Student: The target is the bacterial sulfur carrier protein ThiS: MTIKVNGKDILIEKAVTVKELLEIQKVEMPDYVTVQINDEILDKGDFETLTVKEGDVVEFLYFMGGGAL

The starting binder is an antibody Fv: VH: QVQLVQSGAEVKKPGSSVKVSCKTSGGTFKIYSDNWVRQAPGQGPEWMGRVWPLLEITNYAQKFQGRITITADKSTSTAYMELSSLTSEDTAIYYCARIEFQRDGTKKPYWGQGTLVTVSS VL: QSVLTQPPSASGTPGQRVTISCSGSSSNIGSEEVNWYQHLPGTAPKLLMSSGDTRASGVPARFSGSKSGTSASLAISGLRSEDEADYYCASADSITDSTVFGGGTKLTVL

A model of the two together, with the target as the first chain:
Amino acid sequence: MTIKVNGKDILIEKAVTVKELLEIQKVEMPDYVTVQINDEILDKGDFETLTVKEGDVVEFLYFMGGGAL
Amino acid sequence: QVQLVQSGAEVKKPGSSVKVSCKTSGGTFKIYSDNWVRQAPGQGPEWMGRVWPLLEITNYAQKFQGRITITADKSTSTAYMELSSLTSEDTAIYYCARIEFQRDGTKKPYWGQGTLVTVSS
Amino acid sequence: QSVLTQPPSASGTPGQRVTISCSGSSSNIGSEEVNWYQHLPGTAPKLLMSSGDTRASGVPARFSGSKSGTSASLAISGLRSEDEADYYCASADSITDSTVFGGGTKLTVL
Repeated sequence: MTIKVNGKDILIEKAVTVKELLEIQKVEMPDYVTVQINDEILDKGDFETLTVKEGDVVEFLYFMGGGAL
Repeated sequence: QVQLVQSGAEVKKPGSSVKVSCKTSGGTFKIYSDNWVRQAPGQGPEWMGRVWPLLEITNYAQKFQGRITITADKSTSTAYMELSSLTSEDTAIYYCARIEFQRDGTKKPYWGQGTLVTVSS
Repeated sequence: QSVLTQPPSASGTPGQRVTISCSGSSSNIGSEEVNWYQHLPGTAPKLLMSSGDTRASGVPARFSGSKSGTSASLAISGLRSEDEADYYCASADSITDSTVFGGGTKLTVL
């Protein structure tokens, strides 16, 4: 199946959870990453159970230096 | 319209703890931090720490490390700040403040009304 | 001791222009955005300026801000008696990963 990760097409042989995708992509600082799938922010509690599907658009976002009051 | 409402004023004895709540209504974004700032009489504001409820991450100013705990309950949109081992130096107005991270990259701060905590024997 | 440096007081007469300075460092004002607040005791701080020069919604045009190097400035033109308040600058700080504040400027309208 093919998904898009941060604007790049990625071929994966089987369905993976979001947690597994973070590992495969070797995402830096995985405890600080925000995952957006198809323009919707995913709750951290769903990382271990939600699987990506064909054509998903995944974005890894960081905002942990995040802003002045 | 975003509104932050804090729990009422407290009078505490030295050595005790205080827990202040901050309920947010009207928030529209999942990406935000809930911050705590205090201002003692005659002094400037002082950032104490924050929680990122989506990420379940906290950050504390080094000065308060070991006696501050910041938590959040996403289901009620309420943040809490607990400060232990109180002394008279902790007498201040305590504010919660939310930074909402907008999709266009802007960061909008919203403030609660403040909670006076008086520590006296 | 406040991380950002503001004059402790400022004054002016109605109709005059006053400026309030805010001095920081490369880890905050020099590389991060600066916000300005008007604060009346017993109320929530009111955002006046974001990103150094962007006026918050509902703030009169007589408030303006600028940022250069490691310093920021708030200007109030056409000074009015209701402008008598405390004024604070705030900035993110990339070293401490926090918000740092000025000590505040008490503005008196004579």

Where do they meet?

Tutor: The target's tail, ending in Gly66, Gly67, Ala68 and Leu69, lies between VH and VL. The VH loops also cover Ile41, Asp43, Lys44, Phe63 and Met64. Binder residues always carry VH or VL here, unlabelled ones belong to ThiS, and numbering runs sequentially along each chain. Every structure and change in binding we discuss is predicted, not measured.

Student: In CDR-H2, VH Trp52 rests against Met64 and Gly66, and VH Leu54 against Ile41. Does VH Trp52Phe with VH Leu54Thr reduce affinity?

Tutor: Yes, predicted affinity falls, so the starting design remains our best so far, the incumbent. The mutant cannot be placed reliably on the target, leaving no contacts to explain the loss.

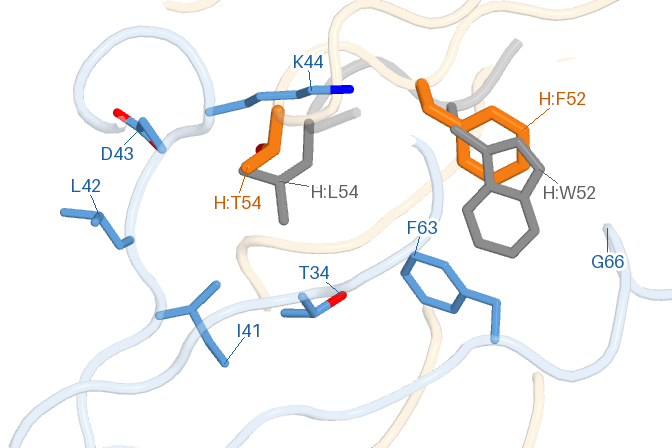
VH Leu54Thr and VH Trp52Phe near Ile41, Lys44 and Phe63, with old side chains gray, new ones orange and target residues blue. Only one of the repeated predictions is pictured each time, with dashes for its possible hydrogen bonds; the text goes by what most predictions agree on, which may be fewer bonds.

Student: VH Lys30 bonds to the Ile41 backbone and forms a salt bridge with Asp43, VH Leu55 contacts Lys44 and Met64, and VL Ala92 touches Ala68. How would VH Lys30Thr, VH Leu55Ile and VL Ala92Gly fare together?

Tutor: Likely worse than the incumbent. The pose is uncertain. Threonine cannot form that salt bridge, but any of the three mutations could be responsible.

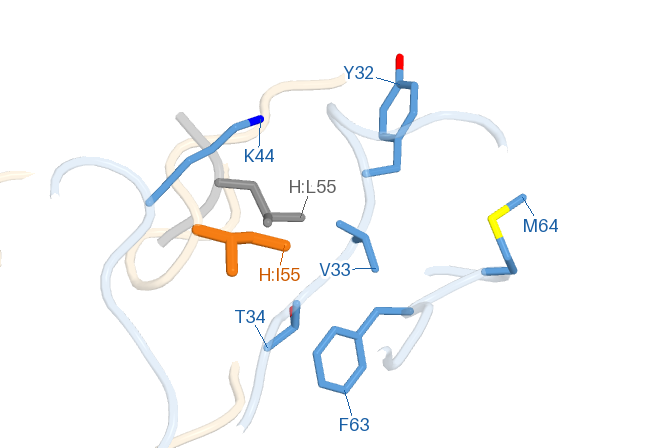
VH Leu55Ile near Tyr32, Lys44 and Met64.

Student: VH Lys107 lies against Gly67, and VL Ala90 grazes Leu69. Does VH Lys107Asn with VL Ala90Thr undermine the incumbent?

Tutor: No, it is predicted to keep pace, and the incumbent stays. VH Asn107 has no lasting target contact, and hydrogen bonds elsewhere to Gln36 and Ala68 disappear, suggesting these contacts matter little here.

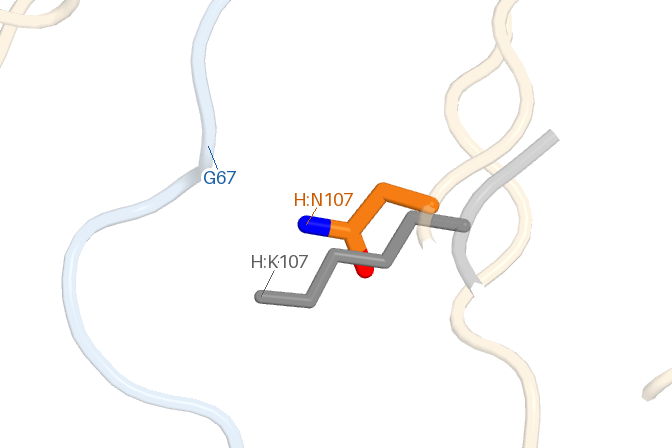
VH Lys107Asn beside Gly67.

Student: VH Ser33 has no stable contact, VH Leu54 touches Ile41, and VL Thr99, in CDR-L3, touches Leu69 and bonds to its backbone. Would VH Ser33Thr, VH Leu54Thr and VL Thr99Tyr be a step backward?

Tutor: No, a large predicted step forward, making this the incumbent. VH Thr54 forms a backbone-to-backbone hydrogen bond with Lys44, while VH Thr33 stays unengaged. VL Tyr99 bonds to the Gly66 backbone and covers Gly66, Ala68 and Leu69. VH Lys74 also gains a salt bridge to Asp43. A broad ring plausibly suits a tail with so few side chains, though the mutations are not separated here.

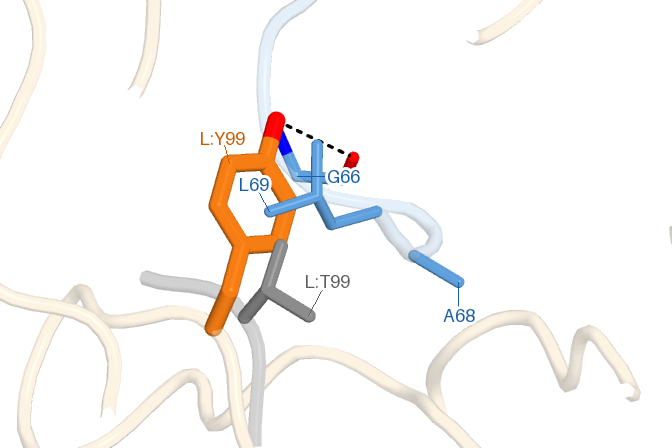
VL Thr99Tyr with Gly66, Ala68 and Leu69, the old binder overlaid on the new pose.

Student: VH Thr54 bonds to Lys44 through its backbone. Does VH Thr54Gly reduce affinity?

Tutor: Yes, computed affinity drops. Glycine only brushes Lys44. Although the bond uses backbone atoms, threonine's branched side chain may hold the loop in position to make it.

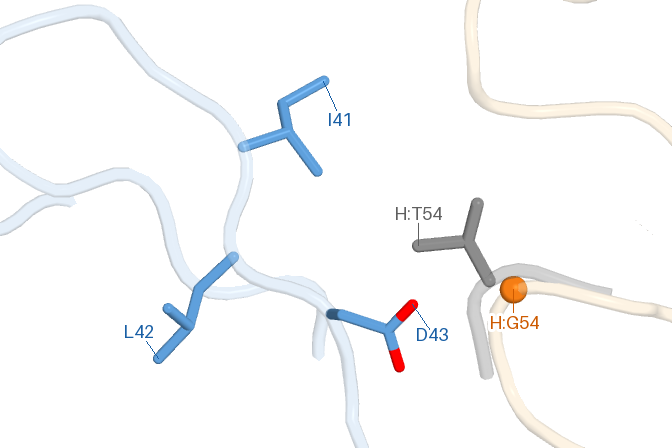
VH Thr54Gly near Ile41, Leu42 and Asp43.

Student: VL Glu33 touches Gly67 and shares a backbone hydrogen bond with it, while VL Tyr99 spans the tail. How would VL Glu33Asp with VL Tyr99Thr fare?

Tutor: Likely far worse than the incumbent. VL Asp33 only skims Ala68, and VL Thr99 returns to holding Leu69 alone. Both positions let go of the tail's glycines, which may explain the loss.

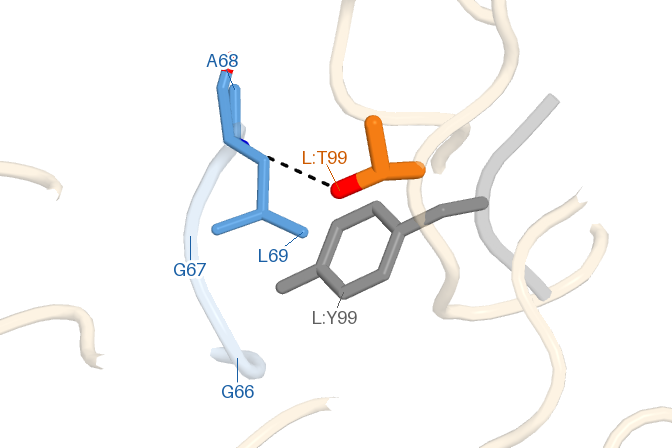
VL Tyr99Thr beside the tail from Gly66 to Leu69.

Student: Does VL Glu33Ser alone, at that CDR-L1 contact with Gly67, undermine the incumbent?

Tutor: No, it keeps pace in the prediction, but is not adopted. Serine bonds to the Ala68 backbone instead, perhaps offsetting the bond VL Tyr99 loses to Gly66. A negative charge seems unnecessary here.

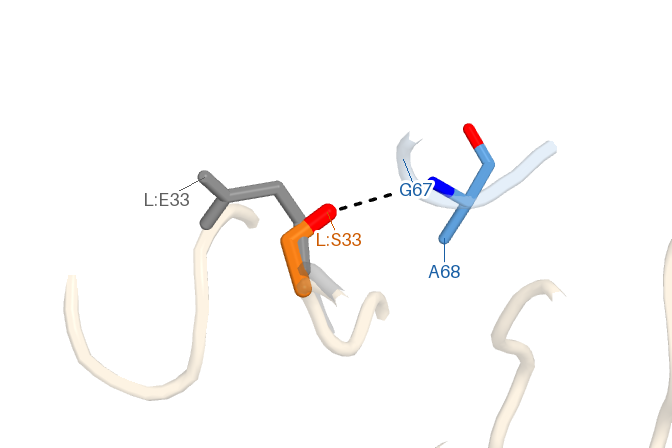
VL Glu33Ser beside Gly67 and Ala68.

Student: VH Phe29 lies against Ile41 and Phe63, and VH Ile99 against Leu69. Would VH Phe29Asp with VH Ile99Thr be a step backward?

Tutor: Yes, modelled binding worsens. VH Asp29 keeps no steady contact, and VH Thr99 hardly reaches Leu69. Both swap a hydrophobic side chain for a smaller polar one, so lost packing at either could be the cause.

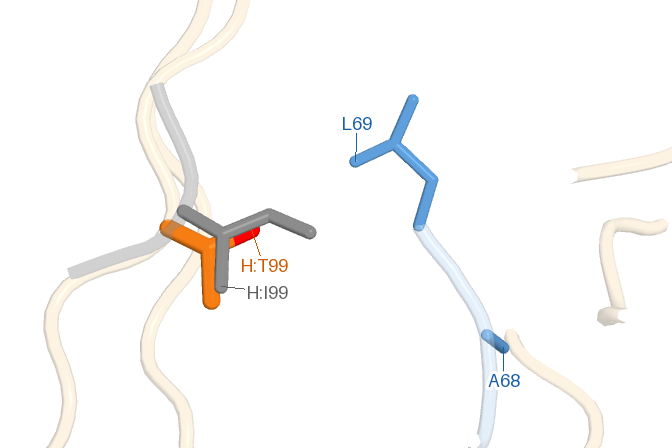
VH Ile99Thr near Ala68 and Leu69.

Student: VH Thr54 bonds to Lys44, and VH Phe101, in CDR-H3, covers Phe63 and Met64. Does VH Thr54Trp with VH Phe101Ser reduce affinity?

Tutor: Yes, predicted affinity falls sharply. VH Trp54 leans on Asp43 without the Lys44 bond, and VH Ser101 touches only Phe63. VH Glu56 also leaves Lys44 and sits near Asp43, so charge repulsion may add to the lost packing.

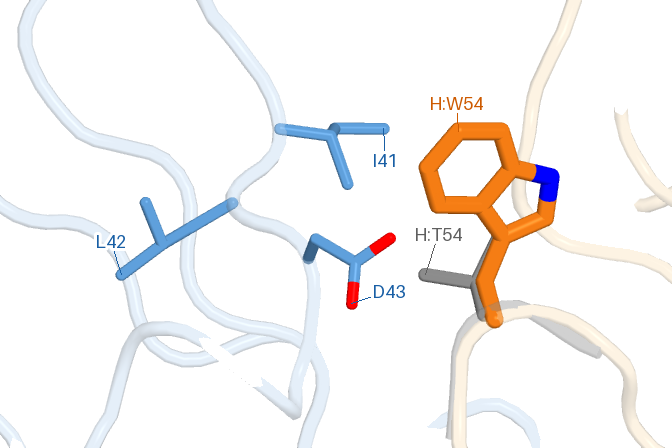
VH Thr54Trp near Ile41, Leu42 and Asp43.

Student: How would VH Thr54Val with VH Ile99Trp fare, changing the residues that meet Lys44 and Leu69 respectively?

Tutor: Likely worse than the incumbent. Valine, branched like threonine, keeps the Lys44 bond, and tryptophan still touches Leu69. However, VL Tyr37 loses its hydrogen bond to Leu69, and VH Lys107 its bond to Met64. The bulky ring may unsettle the tail, though valine could contribute.

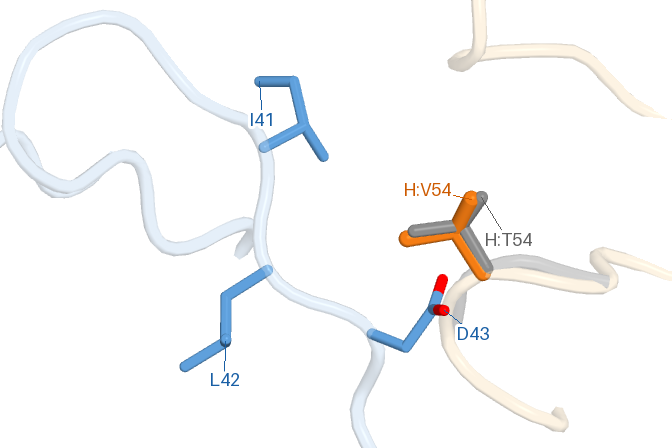
VH Thr54Val near Ile41, Leu42 and Asp43.

Student: VH Trp52 now sits against Phe63. Does VH Trp52Phe alone undermine what the incumbent does well?

Tutor: No, it is predicted to build on it, and becomes the incumbent. VH Phe52 meets Met64 and VH Leu55 gains Val33, although some packing elsewhere goes. The smaller ring may let the loop settle differently. This mutation was also in the first, losing mutant, so its effect probably depends on the surrounding residues.

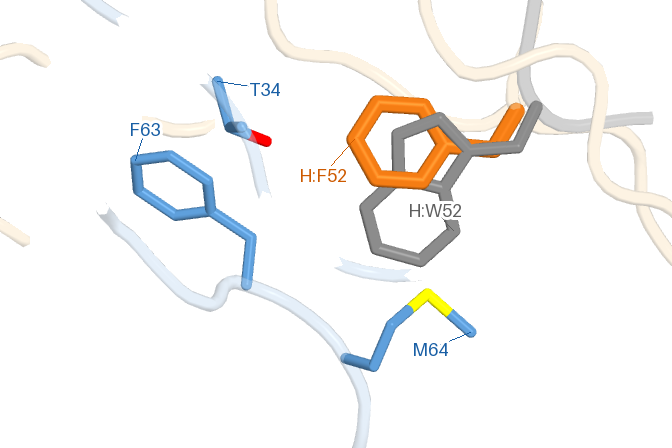
VH Trp52Phe with Thr34, Phe63 and Met64.

Student: Neither VH Phe29 nor VL Gly52 now touches the target consistently. Would VH Phe29Ser with VL Gly52Asn be a step backward?

Tutor: No, a predicted step forward, and both are kept. Neither new residue engages the target. Elsewhere VH Arg50 gains Met64 and VL Ala92 loses a backbone bond to Gly67, but the contacts do not explain the improvement.

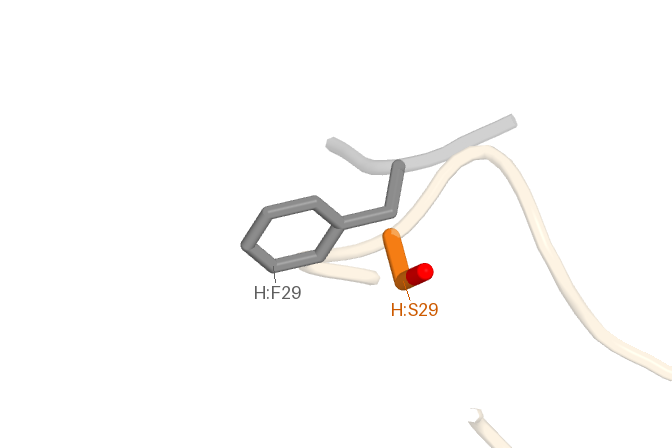
VH Phe29Ser, with no target residue close enough to draw.

Student: VL Tyr99 currently rests on Ala68 and Leu69. Does VL Tyr99Ser reduce affinity?

Tutor: Yes, it is expected to. Serine bonds to the Gly67 backbone and touches Leu69, but VH Arg50, VH Phe52 and VH Ile57 all lose Met64. This single mutation suggests that tyrosine's bulk helps position the target against VH, which a new hydrogen bond does not replace.

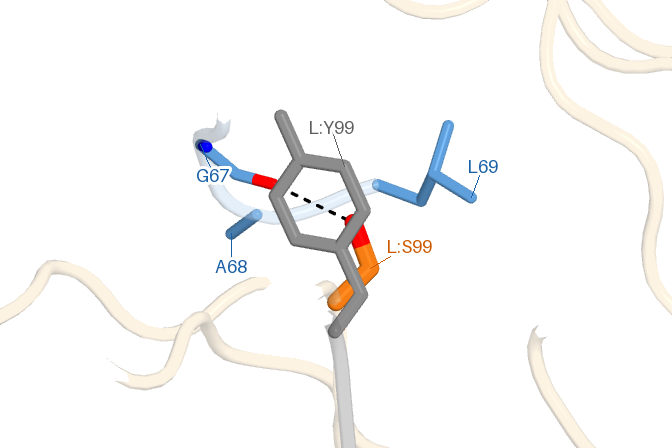
VL Tyr99Ser with Gly67, Ala68 and Leu69.

Student: With VH Thr54 bonded to Lys44 and VL Tyr99 on Ala68 and Leu69, how would the reversions VH Thr54Leu and VL Tyr99Thr fare?

Tutor: Likely worse than the incumbent. VH Leu54 returns to Ile41 and VL Thr99 to the Leu69 backbone. The Lys44 bond goes, and VH Arg50 and VH Phe52 again lose Met64, either of which could weaken the fit.

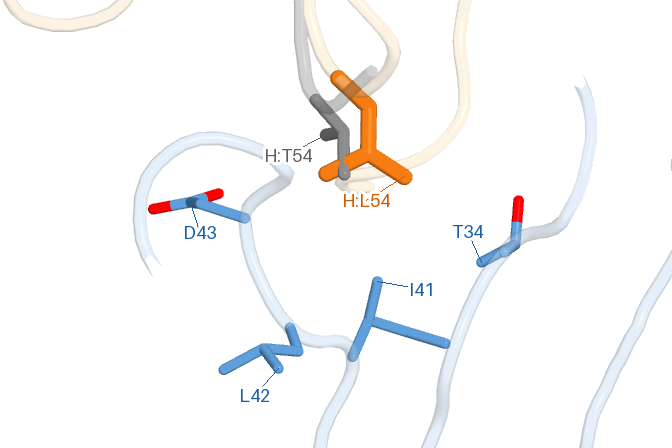
VH Thr54Leu near Thr34, Ile41 and Asp43.

Student: VH Phe52 touches Met64, while VH Arg103, in CDR-H3, just grazes Gln36 and Asp39. Does VH Phe52Tyr with VH Arg103Ile undermine the incumbent?

Tutor: No, it builds on it in the prediction and takes its place. VH Tyr52 keeps Met64 and adds a hydrogen bond to Thr34, presumably through its hydroxyl. VH Ile103 lightly touches Gln36, Ile41, Leu61 and Phe63, a mostly hydrophobic patch that may suit it better than arginine. Either could outweigh the bonds VH Lys107 loses to Gly65 and Gly66.

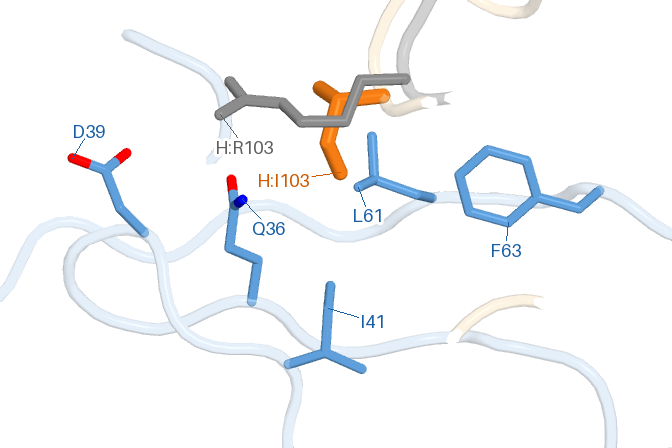
VH Arg103Ile with Gln36, Asp39, Ile41, Leu61 and Phe63.

Student: VH Ile31, in CDR-H1, sits against Ile41 and Phe63, and VL Tyr99 against Ala68 and Leu69. Would VH Ile31Tyr with VL Tyr99Leu be a step backward?

Tutor: Yes, predicted binding worsens greatly, and no dependable pose emerges. Tyrosine might crowd the hydrophobic patch, or leucine might cover the tail poorly, but there are no contacts to check either idea.

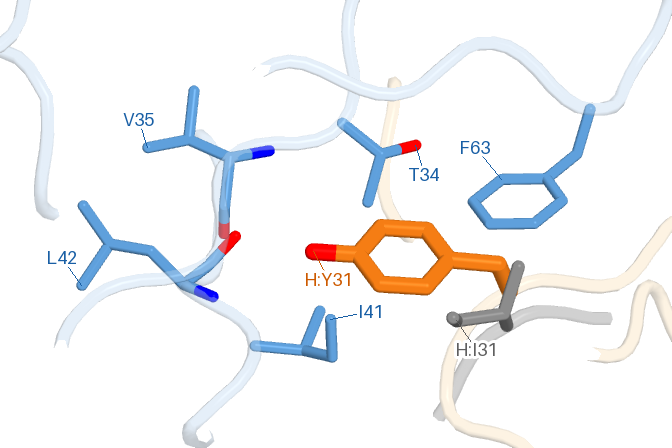
VH Ile31Tyr near Thr34, Ile41 and Phe63, the mutant overlaid on the earlier design's pose.

Student: VH Leu55 lies along Tyr32, Val33 and Thr34, while VL Glu33 now only skims Gly67 and Ala68. Does VH Leu55Val with VL Glu33His reduce affinity?

Tutor: Yes, computed affinity drops steeply. VH Val55 makes only glancing contact with Asp31, Val33, Thr34 and Lys44. VL His33 rests on Gly67, and some contacts form elsewhere. Valine may be too short to replace leucine, though histidine could share the blame.

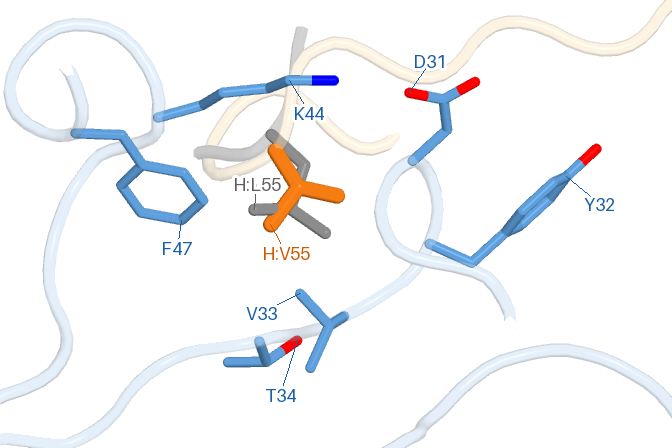
VH Leu55Val near Asp31, Tyr32, Val33, Thr34 and Lys44.

Student: Which design comes out best overall?

Tutor: The one carrying VH Phe29Ser, VH Ser33Thr, VH Trp52Tyr, VH Leu54Thr, VH Arg103Ile, VL Gly52Asn and VL Thr99Tyr. It is predicted to bind far better than the start: VH: QVQLVQSGAEVKKPGSSVKVSCKTSGGTSKIYTDNWVRQAPGQGPEWMGRVYPTLEITNYAQKFQGRITITADKSTSTAYMELSSLTSEDTAIYYCARIEFQIDGTKKPYWGQGTLVTVSS VL: QSVLTQPPSASGTPGQRVTISCSGSSSNIGSEEVNWYQHLPGTAPKLLMSSNDTRASGVPARFSGSKSGTSASLAISGLRSEDEADYYCASADSITDSYVFGGGTKLTVL

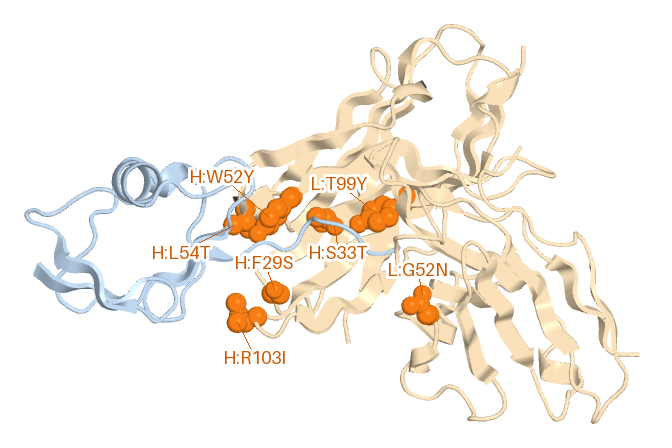
The final complex, with ThiS pale blue, the binder pale orange and side chains that differ from the start as orange spheres.

Student: What does this target want from a binder?

Tutor: The predictions favor a hydrophobic pocket for Leu69, lined by VH Ile99, VH Trp111 and VL Phe101, with VL Asn35 and VL Tyr37 bonding to the tail's backbone. They favor the aromatic VL Tyr99 over Ala68 and Leu69, since every mutant replacing it fares worse.

On the body of ThiS, they favor a single ring at VH 52 against Met64, with tyrosine also reaching Thr34, and a small branched residue, threonine, at VH 54 by Lys44. The best design keeps VH Leu55 along Tyr32 to Thr34, hydrophobic VH Ile31 and VH Phe101 on Phe63, and positive VH Lys30 and VH Lys74 beside Asp43.

The clearest things to avoid are glycine at VH 54 and serine at VL 99. Combined mutants also argue, less directly, against enlarging VH 31 or VH 54, shortening VH 55 or VH 101, and making VH 99 polar or bulky.